# Fitting a nanobody to a helix, a loop and a strand of a DUF2849 protein

The chemical problem at this site was to cover greasy side chains while also satisfying the polar groups mixed in among them. The target, a DUF2849 domain-containing protein from Gammaproteobacteria, presented a partly hydrophobic helix, a loop carrying both aromatic and charged residues, and a strand with backbone groups available for pairing. All structures and effects on binding described here were estimates from a structure prediction model, and none was measured.

Target sequence: MKKLLVIRNQNNHYLGRHGEWLDGSHVSALFRTEHRDAALNELFETNIRDFDLRGEILECEIDKHGYPVVELINPIAAVPDAMPATERAGGEALADDNTAT

Starting nanobody (VHH): QVQLVESGGGLVQAGGTLKLSCAASGSISIIMIMAWYRQAPGKQRELVASIDMYGGTRYADSVKGRFTISKDNAENTLYLRMNSLKPEDTAVYYCKALVLENWRMNDYWGQGTQVTVSS

Here is the predicted structure of the unmutated complex.
Amino acid sequence: MKKLLVIRNQNNHYLGRHGEWLDGSHVSALFRTEHRDAALNELFETNIRDFDLRGEILECEIDKHGYPVVELINPIAAVPDAMPATERAGGEALADDNTAT
Amino acid sequence: QVQLVESGGGLVQAGGTLKLSCAASGSISIIMIMAWYRQAPGKQRELVASIDMYGGTRYADSVKGRFTISKDNAENTLYLRMNSLKPEDTAVYYCKALVLENWRMNDYWGQGTQVTVSS
């Protein structure tokens, strides 16, 4: 029985098809292969670029659309574009709602 | 479980040579990459040199041409030959191994060996 193989790092993020790390919410973007030698080669090449990587090759079930079934363990939070320090300071939001009283 | 033991550190004068060793032992599946790191007082640990399972090597710019990484696969031992040593090479040197175990890459570190280069 063939299984899909994906690569997950120590932060519970999955390797994307373009070398990025993803949370797995968009399974079509993930690197995947049926072949262990291809998965191992990809993990090795990725580790050459990042020596702190502790990656794992995982066997996954295949969903009805042919994509890997993976767990969303560590969602990537949206990071607002260039969060300015003054707007980022939590006290301003709270002060704004009460200062007019 | 992999254990790494560094040796070969010591005090040496500037311009001198030292050879570090790192012996790997224990339940070793596949060592994919081995590396030397160093940490000087008050600084972050930095990569010095690495060697992969196919013999490919990489070096920090600050040590290129002076340091040589090598390994003996039969003895599971990593070496760092350090030539033309400078006082700024003074640091604790650490061995690291990236080991593939059950399709997972695990890292292992030694306890470090002190290298001191006097002027």

Residues are numbered sequentially along each chain, without an antibody numbering scheme. Both chains had a D52, so care is needed over which is meant. Every edit was made in the binder, and each mutant was compared with the reference, meaning the best design up to that point.

At the start, the binder's CDR3 ran from target L40 on the helix to the strand, where binder W103 and M105 made backbone hydrogen bonds with target I57 and the adjoining G55. Binder M32 in CDR1 and D52 and Y54 in CDR2 lay against target F44. Binder I33, L47 and S50 gathered around target F51 in the loop.

## The helix face under CDR2 and CDR3

L100F, in CDR3, was predicted to bind about as well as the starting design, which remained the reference. The leucine had rested on target L40, and the larger ring also reached L43, F44 and I57. Elsewhere, binder M32 and Y54 picked up contact with target I48, but binder D52 and Y54 lost F44. The gains and losses may have cancelled, a reminder that a side chain can touch more of the target without improving the whole interface.

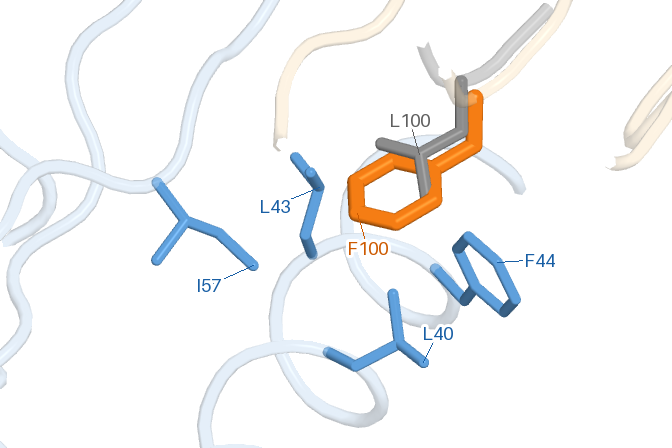
L100F beside target L40, L43, F44 and I57, with the old side chain in gray, the new one in orange and target residues in blue. Dashes in these pictures mark polar contacts in a single prediction; only those that persist from model to model count as bonds in the text.

The mutant combining D52L and M105Y underperformed badly in silico. Binder D52 had touched target F44, while M105 had stretched across target L43, N47, R54 and G55. The model could not place this mutant with confidence, so its new contacts were unknown. A rigid tyrosine may have fitted poorly where methionine could bend, though the loss of the aspartate could also have been responsible.

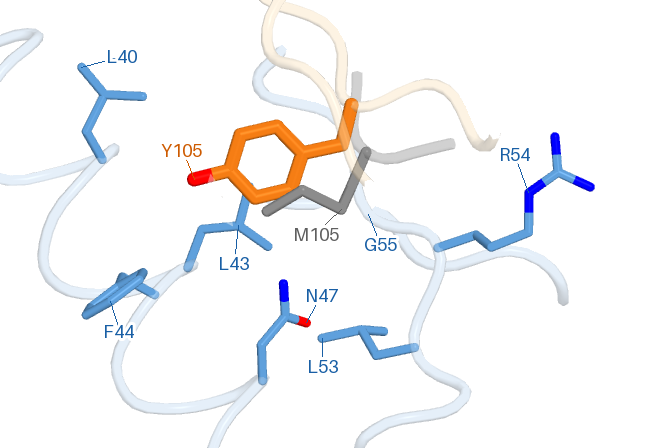
M105Y among target L40, L43, F44, N47, L53, R54 and G55.

D52M with L100H was predicted to bind far worse, and no dependable arrangement of the complex emerged. Methionine might seem a better neighbor for target F44 than aspartate, but histidine brought a polar ring to the hydrophobic spot by target L40. The two effects could not be separated.

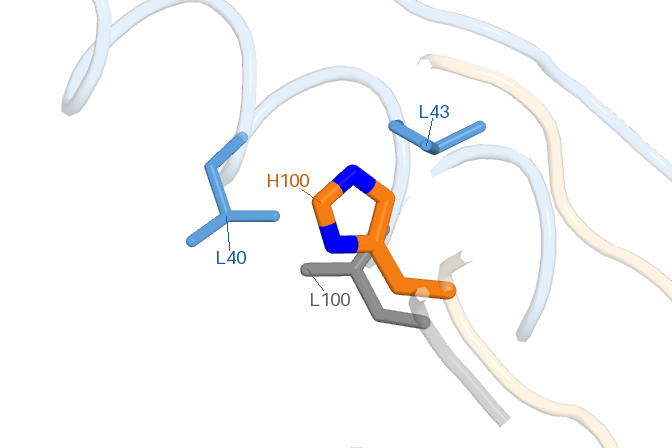
L100H near target L40 and L43, with the mutant laid onto the earlier design's pose.

Two CDR3 edits, L98I and L100Q, together underperformed by a wide margin in silico. Binder L98 had only grazed target N47, F51 and L53, and isoleucine moved its branch closer to the backbone. Glutamine replaced the hydrocarbon against target L40 with an amide. With the binding mode uncertain, a change in loop shape and a loss of hydrophobic contact were both possible explanations.

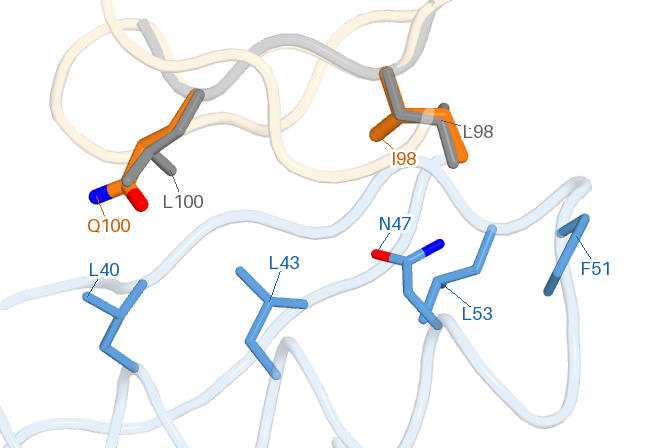
L98I and L100Q with target L40, L43, N47, F51 and L53, the mutant laid onto the earlier design's pose.

Pairing D52S with L100Y gave a mutant predicted to bind much worse, again without a trustworthy placement. Tyrosine differs only by a hydroxyl from the phenylalanine tolerated at position 100. That hydroxyl may have been awkward near target L40, or the binder may have depended on the aspartate beside target F44.

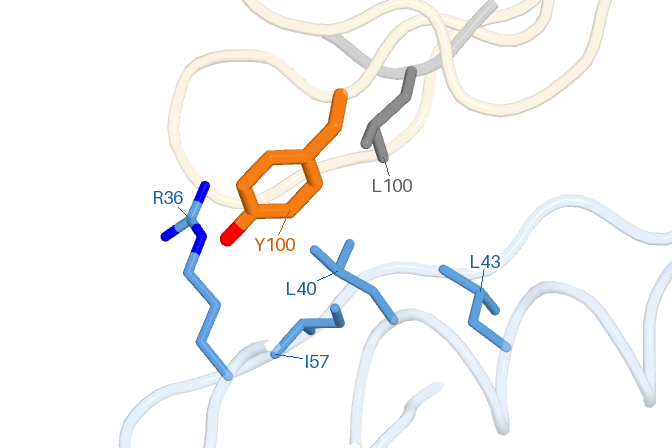
L100Y near target R36, L40, L43 and I57.

## The strand edge and the neighboring loop and helix

L98E and R104F underperformed severely in silico, leaving the binder's position unresolved. Binder R104 had lain along target E56 and formed a salt bridge with it, which phenylalanine cannot do. Glutamate at 98 also put a charge where leucine had brushed target F51 and L53. Both edits plausibly mismatched their surroundings.

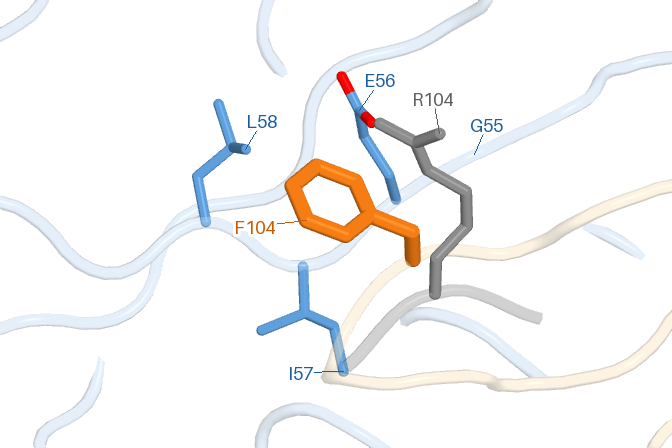
R104F beside target G55, E56, I57 and L58.

D52G plus L100Q was also predicted to bind far worse and could not be docked convincingly. Glycine removed the side chain next to target F44 and may have loosened CDR2, while glutamine again made the L40 contact polar. Every mutant that changed binder D52 had fared poorly, but each had carried a second edit, so the aspartate's own importance stayed open.

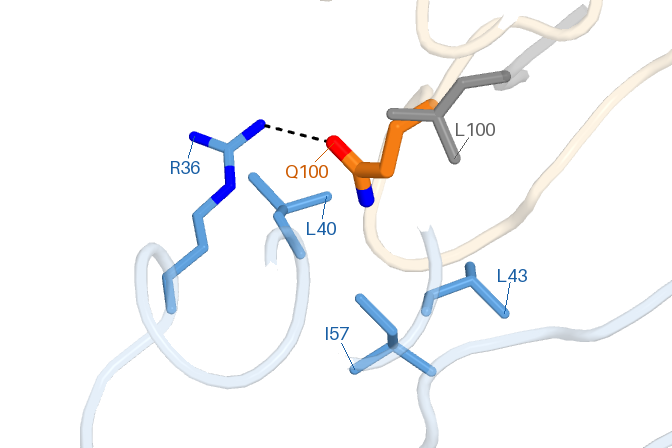
L100Q near target R36, L40, L43 and I57.

The combination of I33F in CDR1 and W103K in CDR3 underperformed heavily in silico. The isoleucine had touched target N47 and F51, and the tryptophan had leaned on target R36 and I57. No reliable model showed where the replacements went. Lysine could have been repelled by R36, but this mutant could not tell that apart from any effect of the new ring at 33.

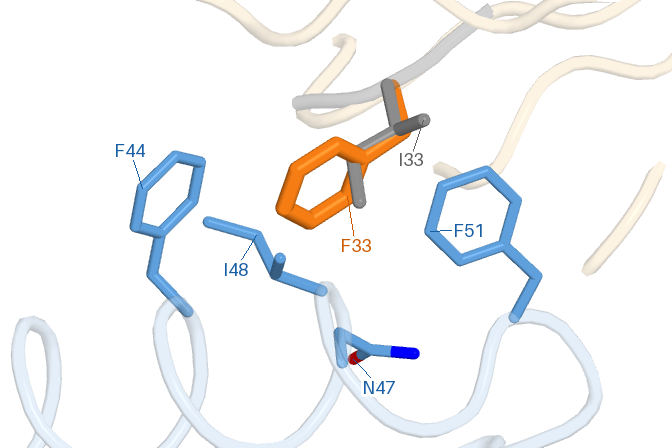
I33F with target F44, N47, I48 and F51, the mutant laid onto the earlier design's pose.

Y54W with K96R was predicted to bind worse, a smaller setback than the other losses so far, although its placement was also uncertain. Binder Y54 had contacted target F44. Binder K96 had donated a hydrogen bond to the backbone of target F51 and paired with target D52. The edits preserved aromatic character and positive charge, respectively, so the added bulk may have been the difficulty.

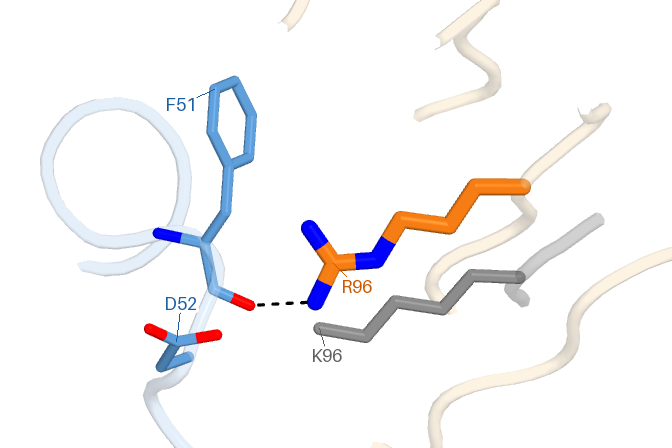
K96R beside target F51 and D52.

For D52S with M105R, the prediction was much worse binding and no settled pose. Besides shortening the side chain by target F44, this mutant put a positive charge where methionine had lain between target L43 and R54. Burying that charge near another arginine would probably be costly, though the edit was not tested alone. The starting design was still the reference.

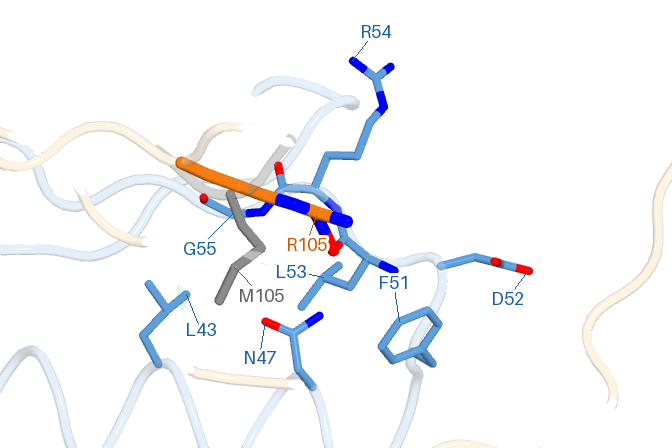
M105R among target L43, N47, F51, D52, L53, R54 and G55.

## CDR2 and CDR3, from target F51 to the strand

S50N, in CDR2, outperformed the starting design in silico and became the reference. Asparagine lay against target F51 as serine had, with no new hydrogen bond to the target, and binder M105 lost its contact with target R54. The contacts did not explain the gain.

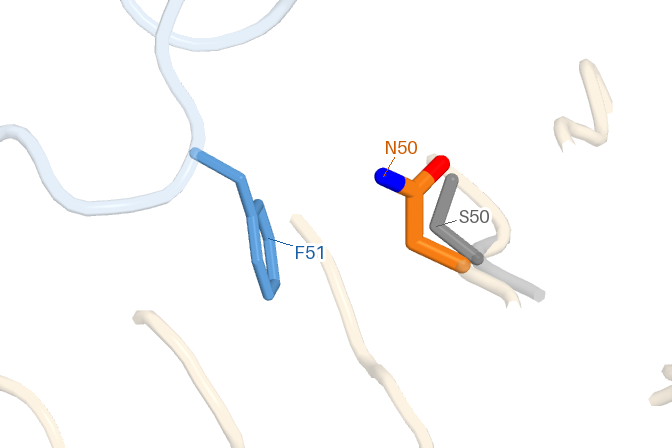
S50N next to target F51.

On this new background, L100P with R104N was predicted to bind far worse, and the model found no convincing complex. Proline replaced the leucine that had faced the target's helix and restricted the CDR3 backbone. Asparagine lacked both the reach and the charge of the arginine that had paired with target E56. Either edit might have disturbed the loop's fit along the strand.

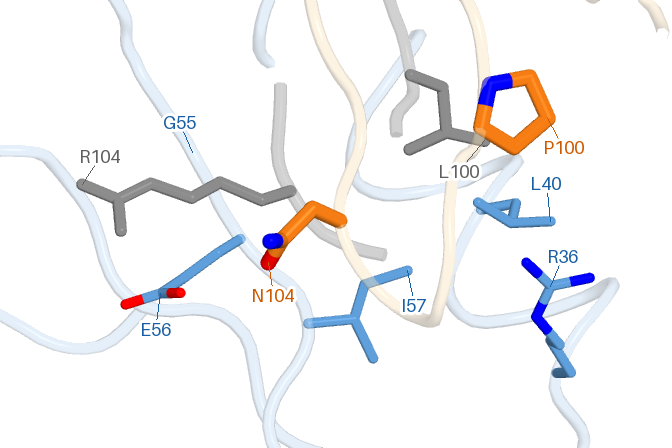
R104N and L100P with target R36, L40, G55, E56 and I57.

Y54F together with L100T underperformed sharply in silico, with no credible position for the binder. Phenylalanine kept a ring that could meet target F44 but gave up the polar hydroxyl. Threonine offered the target's helix a shorter, more polar side chain than leucine. Which loss mattered more was unclear.

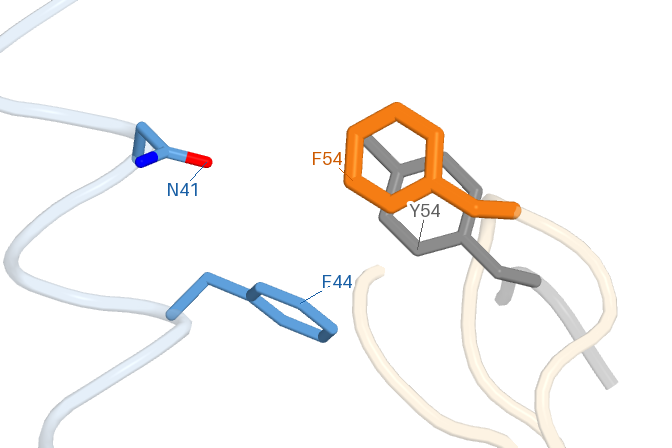
Y54F beside target N41 and F44.

Y54R with W103M was predicted to bind far better, and this mutant took over as the reference. Where tyrosine had simply rested on target F44, arginine formed a hydrogen bond with target N41 and a salt bridge with target E45. Its long, charged side chain thus used polar groups on the helix that the ring had left unpaired. Methionine at 103 kept the tryptophan's contacts with target R36 and I57, including the backbone hydrogen bond, so that pairing did not require an aromatic residue.

The binder also shifted on the target. Binder M32 gained target L43 and N47, binder I33 lost N47, and binder L47 lost F51. The hydrogen bond from binder Y37 to target D52 disappeared, and binder K96 moved near the like charge of target R54. The new polar bonds offered an attractive explanation for the gain, but neither edit was isolated.

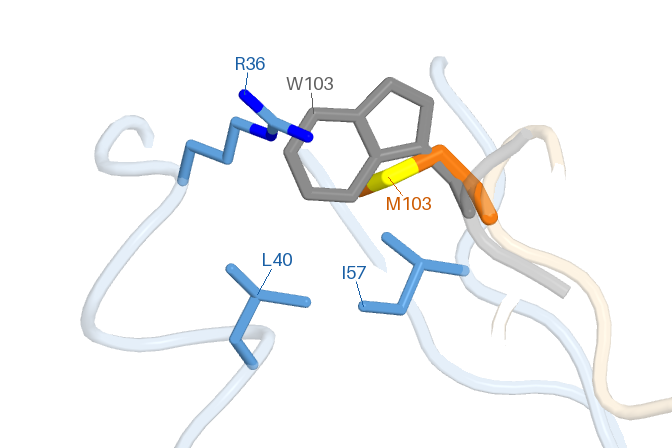
W103M with target R36, L40 and I57.

## The loop around target R54

D107L, in CDR3, underperformed the reference by a large margin in silico. The aspartate had formed a salt bridge with target R54, whereas leucine touched that arginine without balancing its charge. Binder L98 also lost contact with it. Binder I33 regained target N47 and binder K96 no longer crowded the arginine, but these changes did not compensate. As this was a single edit, it gave good grounds to infer that the acidic side chain mattered.

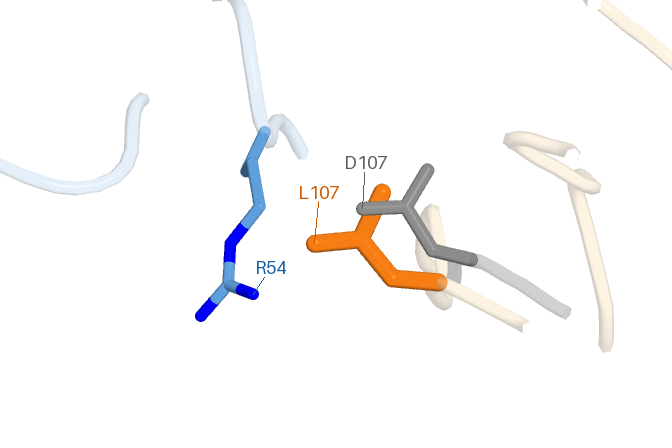
D107L beside target R54.

I33Y with N50S was predicted to bind better and was carried forward. Tyrosine kept the isoleucine's contact with target F51 and added a hydrogen bond to target R54, a job suited to a ring with a polar tip. The restored serine sat against F51, which the asparagine had by then only skimmed. Binder L47 returned to F51, and binder R58 again hydrogen-bonded to the backbone of target I48. Since asparagine had helped earlier, the preference at 50 may have depended on its neighbors, or the tyrosine may have outweighed a cost of reverting.

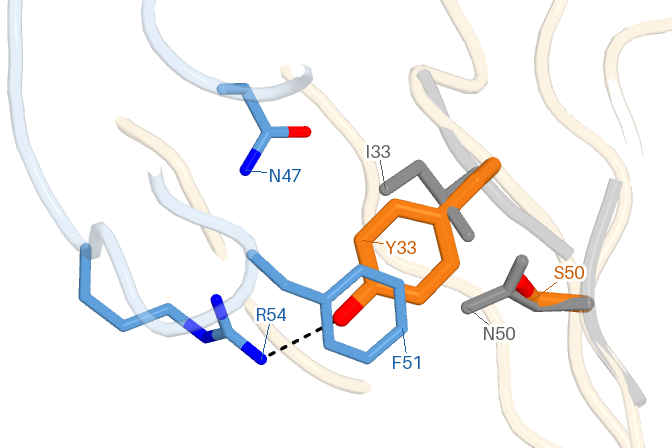
I33Y and N50S with target N47, F51 and R54.

## The interface as a whole

That mutant was the best design overall. It differed from the start by I33Y, Y54R and W103M, had a confidently modelled interface, and was predicted to bind far better than the starting nanobody.

Final sequence: QVQLVESGGGLVQAGGTLKLSCAASGSISIIMYMAWYRQAPGKQRELVASIDMRGGTRYADSVKGRFTISKDNAENTLYLRMNSLKPEDTAVYYCKALVLENMRMNDYWGQGTQVTVSS

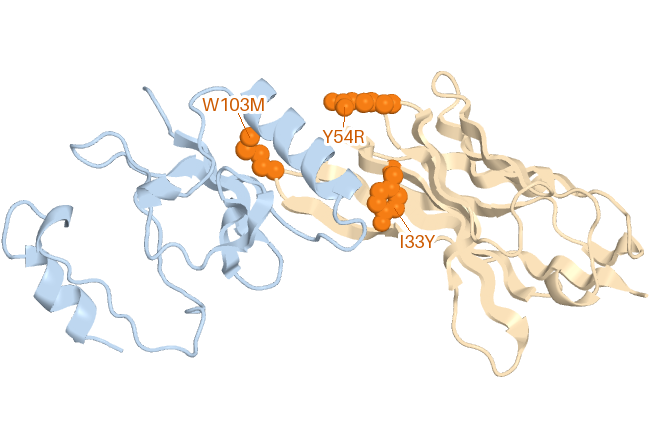
The whole final complex, with the target in pale blue, the binder in pale orange and side chains that differ from the start as orange spheres.

The predictions favored a binder that covered the hydrophobic center of the site and paired the charges around it. Binder M32, L100 and M105 supplied nonpolar side chains around target L43, with M32 also covering F44, and phenylalanine was tolerated at 100. Target F51 was enclosed by binder Y33, L47, S50 and R58. Along the strand, binder M103 and M105 held backbone hydrogen bonds to target I57 and G55. At the rim, the favored design had arginine at 54 for target N41 and E45, arginine at 104 for target E56, and aspartate at 107 with the hydroxyl of Y33 for target R54.

The clearest thing the predictions argued against was trading the aspartate at 107 for a hydrophobic residue. More tentatively, because the evidence came from paired edits, they discouraged polar residues or proline at 100, tyrosine or arginine at 105, lysine at 103, and replacing binder D52, L98 or R104.